The binder covers a largely helical surface of a bacterial DUF1311 domain-containing protein, where an exposed tryptophan and a run of alanines and leucines lie among charged side chains. The binder is a 126-residue nanobody, numbered sequentially along its chain rather than by an antibody scheme.

Target sequence: MRAVIFILSLLALPLSAKNHPTAECRWLYDRMAALKLAIKQGDALGTREELARWQVEFHNKQCHQYDY

Starting nanobody: QVQLVESGGGPVEAGGSLRLSCAASGRTDGLLSLAWFRQAPGKEREFLSVLRWSSGSTSIADSVKGRFTMSRDPAKITVYLQMNGLKPEDTAVYYCAALRLYRGSGGGGLKYGEDWGQGTQVTVSS

Predicted starting complex, target first:
């Protein structure tokens, strides 16, 4: 009699829910998106400097890791 | 341009509840999102929640998730912060902010606006 050993490997499928942003990262993203559109479509009054500041904060808070 | 008026603050006992309101008036065209912040004495302003106006979808900061919820009344152009299980550390001035992307009267393209309310005091006694 040969015993057949079934090794059931549970594939650890990552249950990847969308990586939802923190509320703060969501707010920063919305600010940056609005500023980018304003710059692209006509408002240059100080908006590039403001966008640059929020981009730094966005990186510092590691907001890139989320799905928007 | 957008006037934001917060209300509903005041003294409350620990464990109690409050509902804050932020009513938007004036130029509300191009409204993108509204957010709640708070600032306790001697501390940096803390972000609490955001609502995207087009969808009504919300996101709540982890520090208050499960206790605070954000909602809106689109007919009144008003957002709410429901605060439950209040603690002394929730004592702060609570602020509403709004983002707009709108067209200016003088031509040109889209313009960015960010406006803030005056704040409403919440004081939680132990």

At the outset, the nanobody's framework residues Phe37 and Phe47, with Val50 of CDR2, gather around the target's Trp27. Its CDR3 loop reaches along the helix toward the target's Gln41 and Asp43. Each variant carries one new mutation in the nanobody and is compared with the incumbent, the best design so far. All structures and outcomes here are model predictions, not experimental measurements.

## Variant 1: K111R

K111R replaces a CDR3 lysine that rests against the target's Asp43. The predicted result is that binding holds steady. The arginine cannot be placed with confidence, but it preserves the positive charge, which may be why little changes. The starting design remains the incumbent.

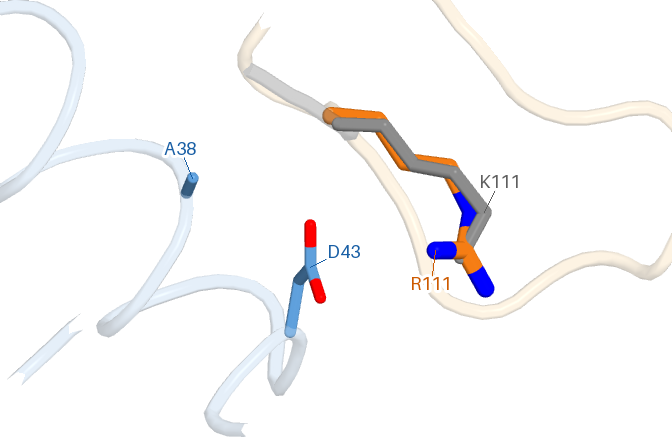
K111R near the target's Ala38 and Asp43, with the old side chain gray, the new one orange and target residues blue. Dashes in these pictures mark polar contacts in a single prediction; the text follows the consensus of the predictions, so the two can differ.

## Variant 2: Y112D

Tyr112, also in CDR3, lies over the target's Ala34 and Leu35, and Y112D exchanges it for aspartate. Relative to the incumbent, the variant is predicted to be a poorer binder. Its pose is uncertain, though a short, charged side chain is probably a poor substitute for a ring on this nonpolar patch. Tyrosine stays.

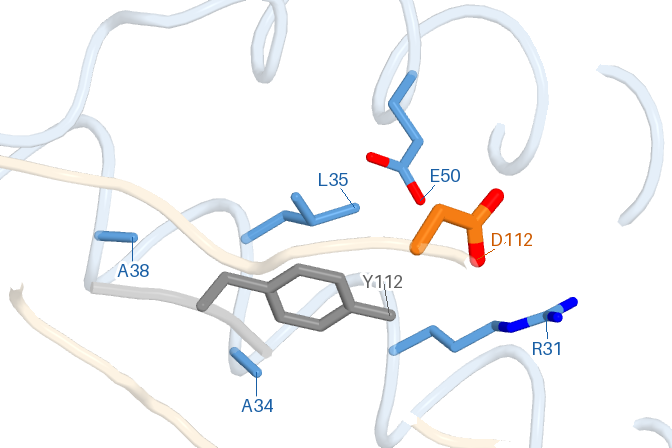
Y112D, laid onto the earlier pose, with the target's Arg31, Ala34, Leu35 and Glu50.

## Variant 3: Y112R

Y112R puts a long, positive side chain in place of the same ring over the target's Ala34 and Leu35. In this binder, the mutation reduces predicted binding and is set aside. Again no reliable pose emerges. Since both charges fare worse, the patch seems to prefer an uncharged partner.

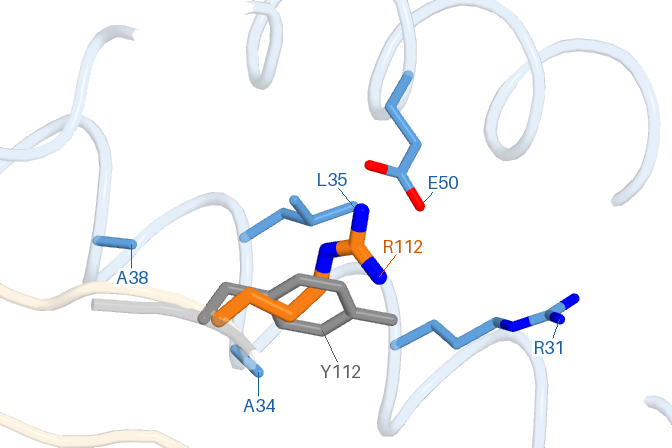
Y112R, laid onto the earlier pose, with the target's Arg31, Ala34, Leu35 and Glu50.

## Variant 4: L99D

L99D introduces aspartate where a CDR3 leucine touches the target's Trp27, Asp30 and Arg31. The binder bearing it is predicted to engage the target far more tightly, and becomes the incumbent.

Asp99 only grazes the target's Arg31, while the nanobody's Tyr112 gains a hydrogen bond to that arginine. Its Ala35 and Ala97 lose contact with the target's Trp27, and its Leu101 with Ala38. A small acid plausibly suits the arginine's neighborhood, but these contacts do not account for so large a gain.

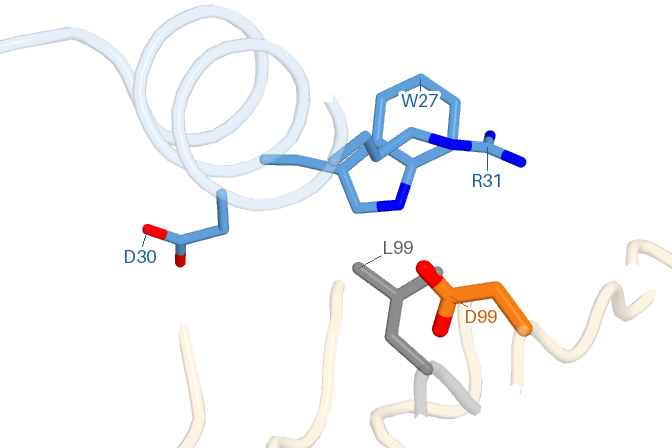
L99D with the target's Trp27, Asp30 and Arg31.

## Variant 5: L110P

In the incumbent, Leu110 of CDR3 nestles against the target's Leu37, Ala38 and Gln41. L110P substitutes proline. The predicted verdict is that binding deteriorates sharply, so leucine is retained. The new pose is unreliable. Proline shortens the side chain and constrains the backbone, and either could spoil the loop's fit against the helix.

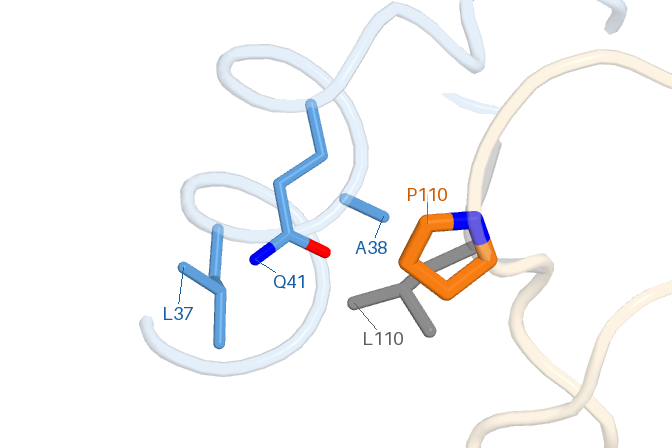
L110P with the target's Leu37, Ala38 and Gln41.

## Variant 6: L101F

L101F enlarges a CDR3 leucine that now touches the target's Ala34. Compared with the incumbent, this makes a much poorer binder in the prediction, and it is dropped. With no dependable pose the cause is open, but a rigid ring may not fit where a branched aliphatic side chain does.

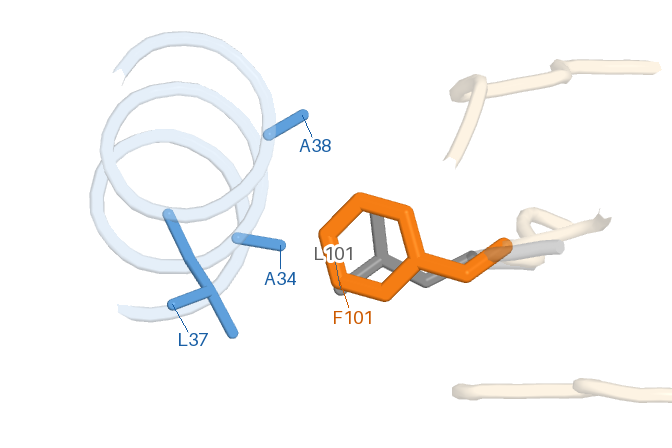
L101F with the target's Ala34, Leu37 and Ala38.

## Variant 7: Y112L

Tyr112 now hydrogen-bonds to the target's Arg31 and lies against Arg31, Ala34, Leu35 and Glu50. Y112L replaces it with leucine. The mutation reduces computed binding, and the incumbent stands.

The pose shifts. Leu112 meets the target's Arg31, Leu35 and Trp54, and its backbone hydrogen-bonds to Glu50. Salt bridges form from the nanobody's Asp99 and Arg103 to the target's Arg31 and Asp43, respectively, and the nanobody's Glu114 escapes the like charge of Glu50. However, Leu110 loses the target's Leu37 and Gln41. The new polar contacts apparently cannot repay the lost ring and disturbed packing.

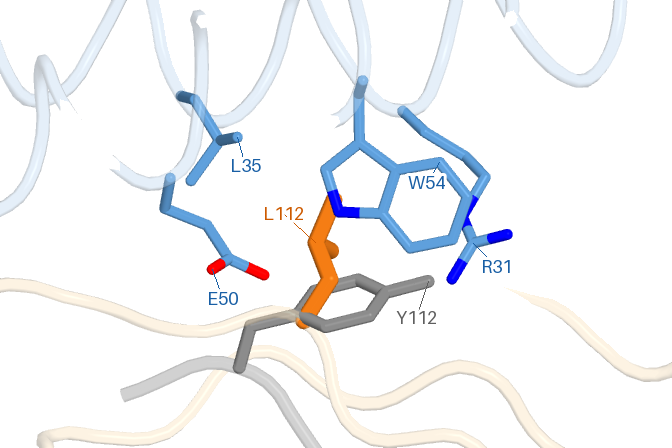
Y112L, with the old binder laid onto the new pose, beside the target's Arg31, Leu35, Glu50 and Trp54.

## Variant 8: K111L

K111L removes the charge from Lys111, which has no consistent target contact in the incumbent. The variant is expected to engage the target about as tightly as before. Leu111 leans on the target's Asp43 to no evident benefit, suggesting a tolerant position where charge matters little. Lysine is kept.

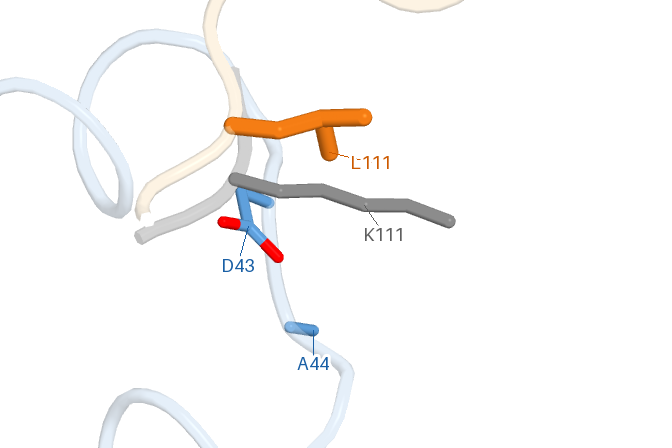
K111L with the target's Asp43 and Ala44.

## Variant 9: E114N

Glu114 of CDR3 forms a salt bridge with the target's Arg31 but also sits close to the like-charged Glu50. E114N substitutes neutral asparagine. The upshot is that predicted binding improves, and this variant becomes the incumbent. Asn114 hydrogen-bonds to the target's Arg31, so it probably keeps a useful polar link while relieving repulsion from Glu50. A salt bridge can be worth surrendering when its charge clashes with a neighbor.

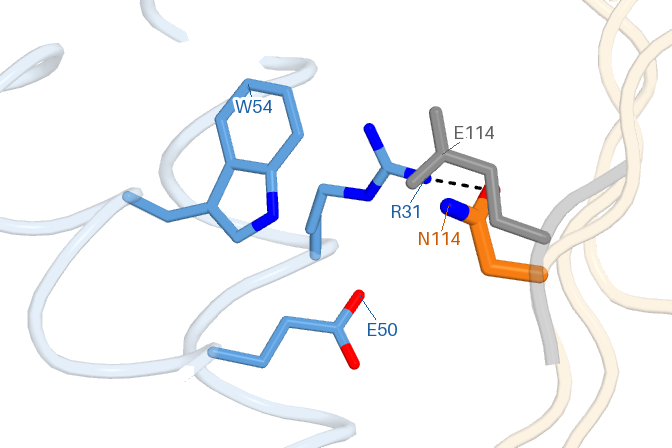
E114N with the target's Arg31, Glu50 and Trp54.

## Variant 10: D99W

D99W places tryptophan at the position where Asp99 lightly touches the target's Arg31. Relative to the incumbent, the variant is modelled as a far poorer binder, so aspartate stays. Its placement is uncertain. Both leucine and tryptophan trail aspartate here, which suggests that the site favors small size, negative charge or both.

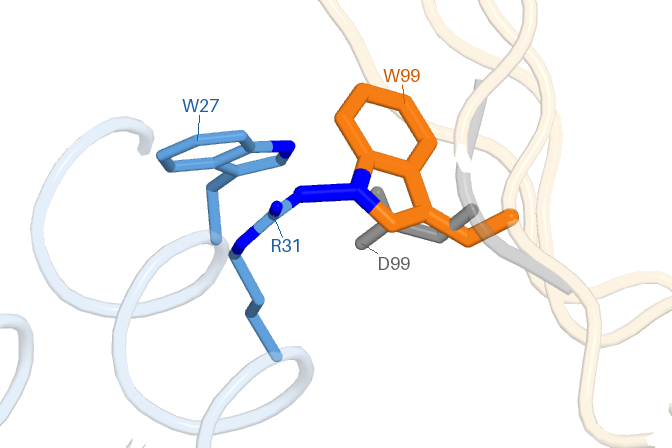
D99W with the target's Trp27 and Arg31.

## Variant 11: S59E

Ser59 in CDR2 touches the target's Ala23, and S59E lengthens it to glutamate. In this binder, the mutation leaves predicted binding essentially unaltered. Glu59 keeps that contact and reaches the target's Arg26, though without a salt bridge. Added contact at the rim, where water probably competes, seems to be worth little. The incumbent keeps serine.

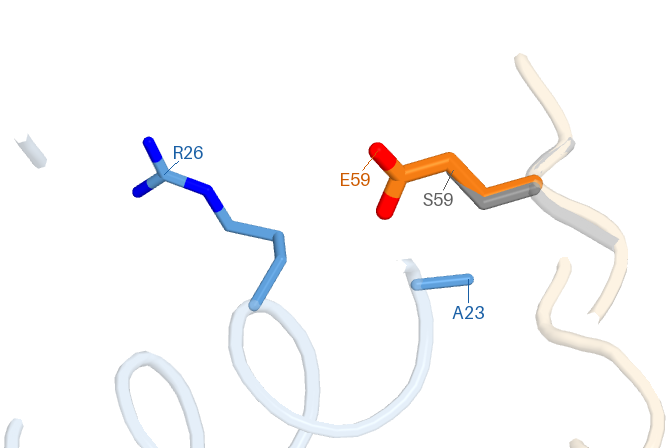
S59E with the target's Ala23 and Arg26.

## Variant 12: Y112H

Y112H substitutes histidine for the tyrosine that hydrogen-bonds to the target's Arg31 and covers Ala34, Leu35 and Glu50. The binder bearing it is predicted to engage the target far less tightly, and is discarded.

In a shifted pose, His112 touches the target's Leu35 and hydrogen-bonds to Glu50, but loses Arg31 and Ala34. As with Y112L, the nanobody's Leu110 parts from the target's Leu37 and Gln41. A smaller, more polar ring seems unable to hold the loop in place.

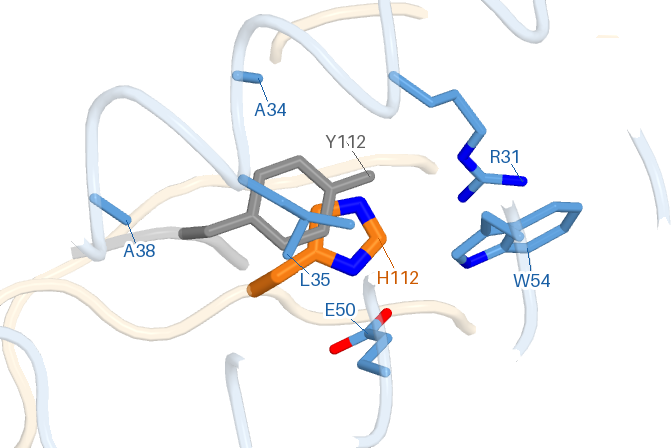
Y112H with the target's Arg31, Ala34, Leu35, Glu50 and Trp54.

## Variant 13: S59P

S59P puts proline in place of the serine beside the target's Ala23. The prediction here is that binding deteriorates, and serine stays. Pro59 still touches the same alanine, so the contacts do not explain the loss. Because glutamate is tolerated, the cost may lie in proline's restriction of the backbone.

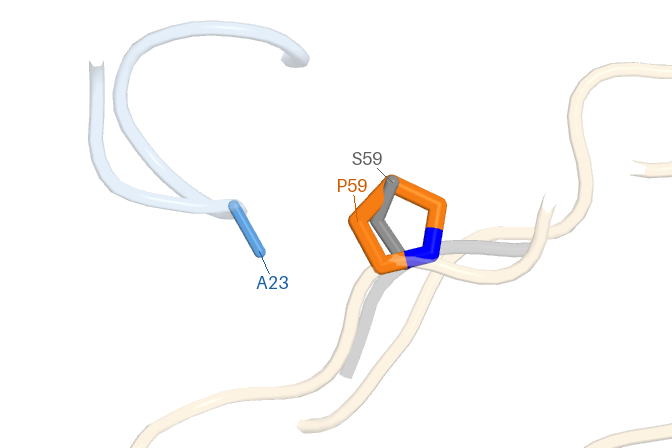
S59P with the target's Ala23.

## Variant 14: L110W

L110W brings a bulky indole to the spot where Leu110 meets the target's Leu37 and Gln41. Against the incumbent, it makes a much poorer binder in the model and is not adopted. Trp110 touches the target's Ala38 and Gln41 and hydrogen-bonds to the latter, but gives up Leu37. Taken with L110P, this suggests that leucine's shape matters more than extra bulk or an added hydrogen bond.

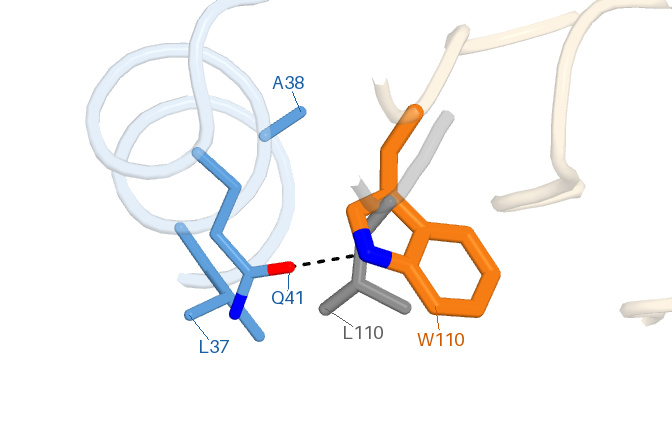
L110W with the target's Leu37, Ala38 and Gln41.

## Variant 15: V50L

Val50 sits against the target's Trp27, and V50L extends it by one carbon. The mutation reduces predicted binding, so valine remains. Leu50 keeps the tryptophan contact and adds the target's Arg26. The contacts show no obvious fault, although the longer side chain may crowd an already snug fit around the indole.

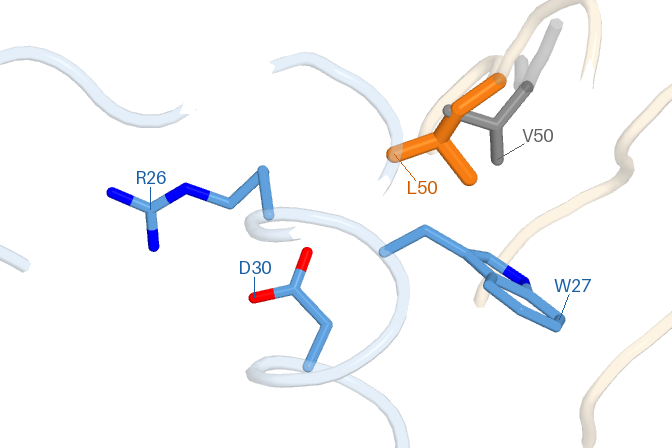
V50L with the target's Arg26, Trp27 and Asp30.

## Variant 16: Y112F

Y112F removes the hydroxyl from Tyr112, which hydrogen-bonds to the target's Arg31 and rests on Ala34, Leu35 and Glu50. The binder bearing it is predicted to engage the target more tightly, and takes over as incumbent.

Phe112 lies against all of those residues, without the hydrogen bond. Elsewhere, the nanobody's Arg103 gains a hydrogen bond to the target's Gln41, and its Lys111 settles against Ala44. The six-membered ring appears to be what matters, and losing the hydroxyl may let the loop seat better.

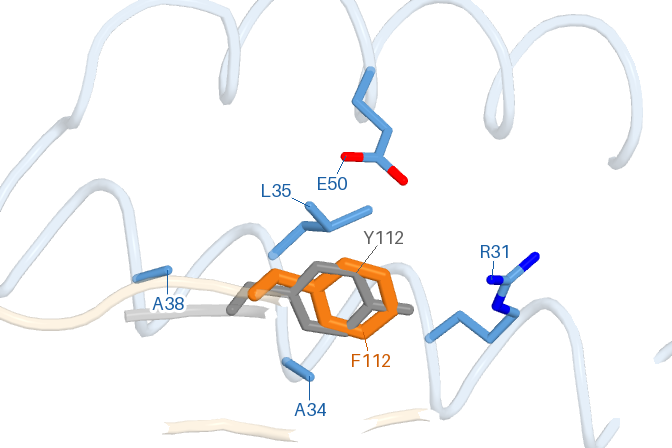
Y112F with the target's Arg31, Ala34, Leu35 and Glu50.

## Variant 17: F112R

F112R trades the phenyl ring covering the target's Arg31, Ala34, Leu35 and Glu50 for arginine. The computed outcome is that binding deteriorates greatly, and phenylalanine is kept. No trustworthy pose is found. As with Y112R, any attraction to the target's Glu50 is probably outweighed by lost nonpolar packing and a like charge near Arg31.

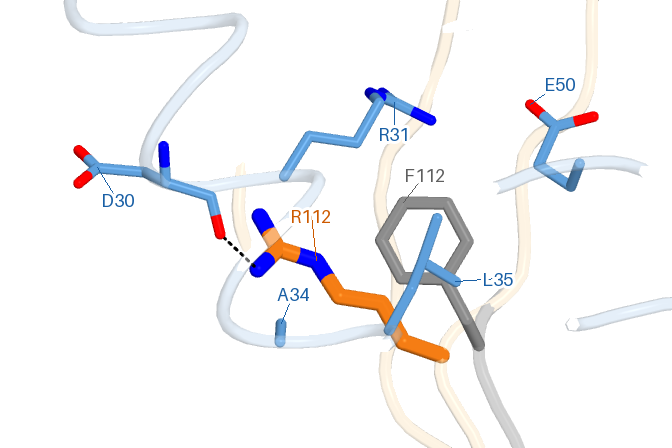
F112R with the target's Asp30, Arg31, Ala34, Leu35 and Glu50.

## Variant 18: L32R

L32R changes a CDR1 leucine that only brushes the target's Ala34. Relative to the incumbent, the variant is predicted to be a far poorer binder. Arg32 skims the target's Asp30 and Ala34, while the nanobody's Leu101, Arg103 and Lys111 lose their contacts with the target's Leu37, Gln41 and Ala44, respectively. Leu32 may therefore help support CDR3 despite its slight direct contact, and it is retained.

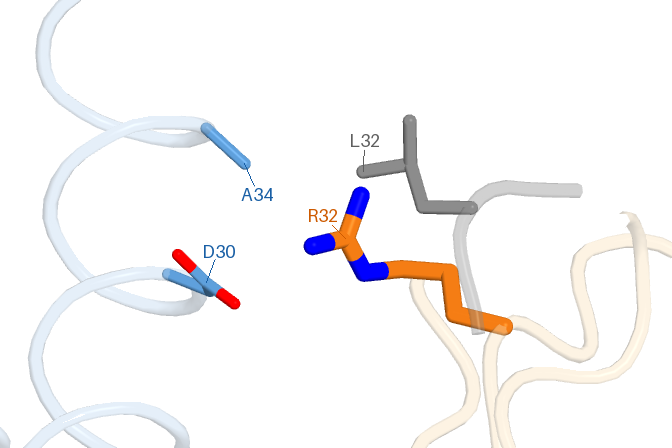
L32R with the target's Asp30 and Ala34.

## The resulting design

The best design overall combines L99D, E114N and Y112F. It is predicted to bind far better than the starting nanobody, and its modelled interface is moderately confident.

Final sequence: QVQLVESGGGPVEAGGSLRLSCAASGRTDGLLSLAWFRQAPGKEREFLSVLRWSSGSTSIADSVKGRFTMSRDPAKITVYLQMNGLKPEDTAVYYCAADRLYRGSGGGGLKFGNDWGQGTQVTVSS

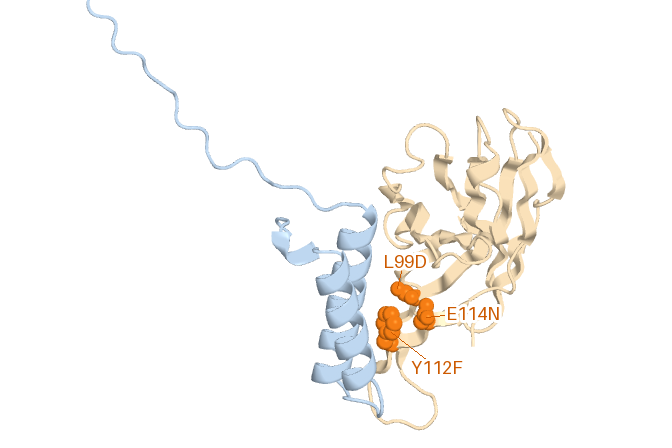
The final complex, with the target pale blue, the binder pale orange and the side chains that differ from the start as orange spheres.

## What this target asks of a binder

The predictions favor nonpolar packing along the helix. The target's Trp27 is held by the nanobody's Phe37, Phe47 and Val50; the phenylalanines are untested, and valine is preferred to leucine. Farther along, the target's Ala34, Leu35, Leu37 and Ala38 are covered by the nanobody's Leu101, Leu110 and Phe112. Positions 101 and 110 favor leucine over the larger aromatics tried, whereas 112 favors a large, uncharged ring, phenylalanine above tyrosine. The target's Gln41 adds hydrogen bonds to the nanobody's Arg103 and to the backbone of Leu110.

Around the target's Arg31, the models favor a small acid at binder position 99, which forms a salt bridge with it in the final complex. At 114, near the target's Glu50, they prefer a neutral amide to glutamate. Binder positions 59 and 111 allow some variation without predicted gain.

The predictions disfavor proline at 59 or 110, hydrophobic bulk at 99, and charged residues, histidine or leucine at 112. They also warn against arginine at 32, where a leucine that scarcely meets the target may support the loop that covers it.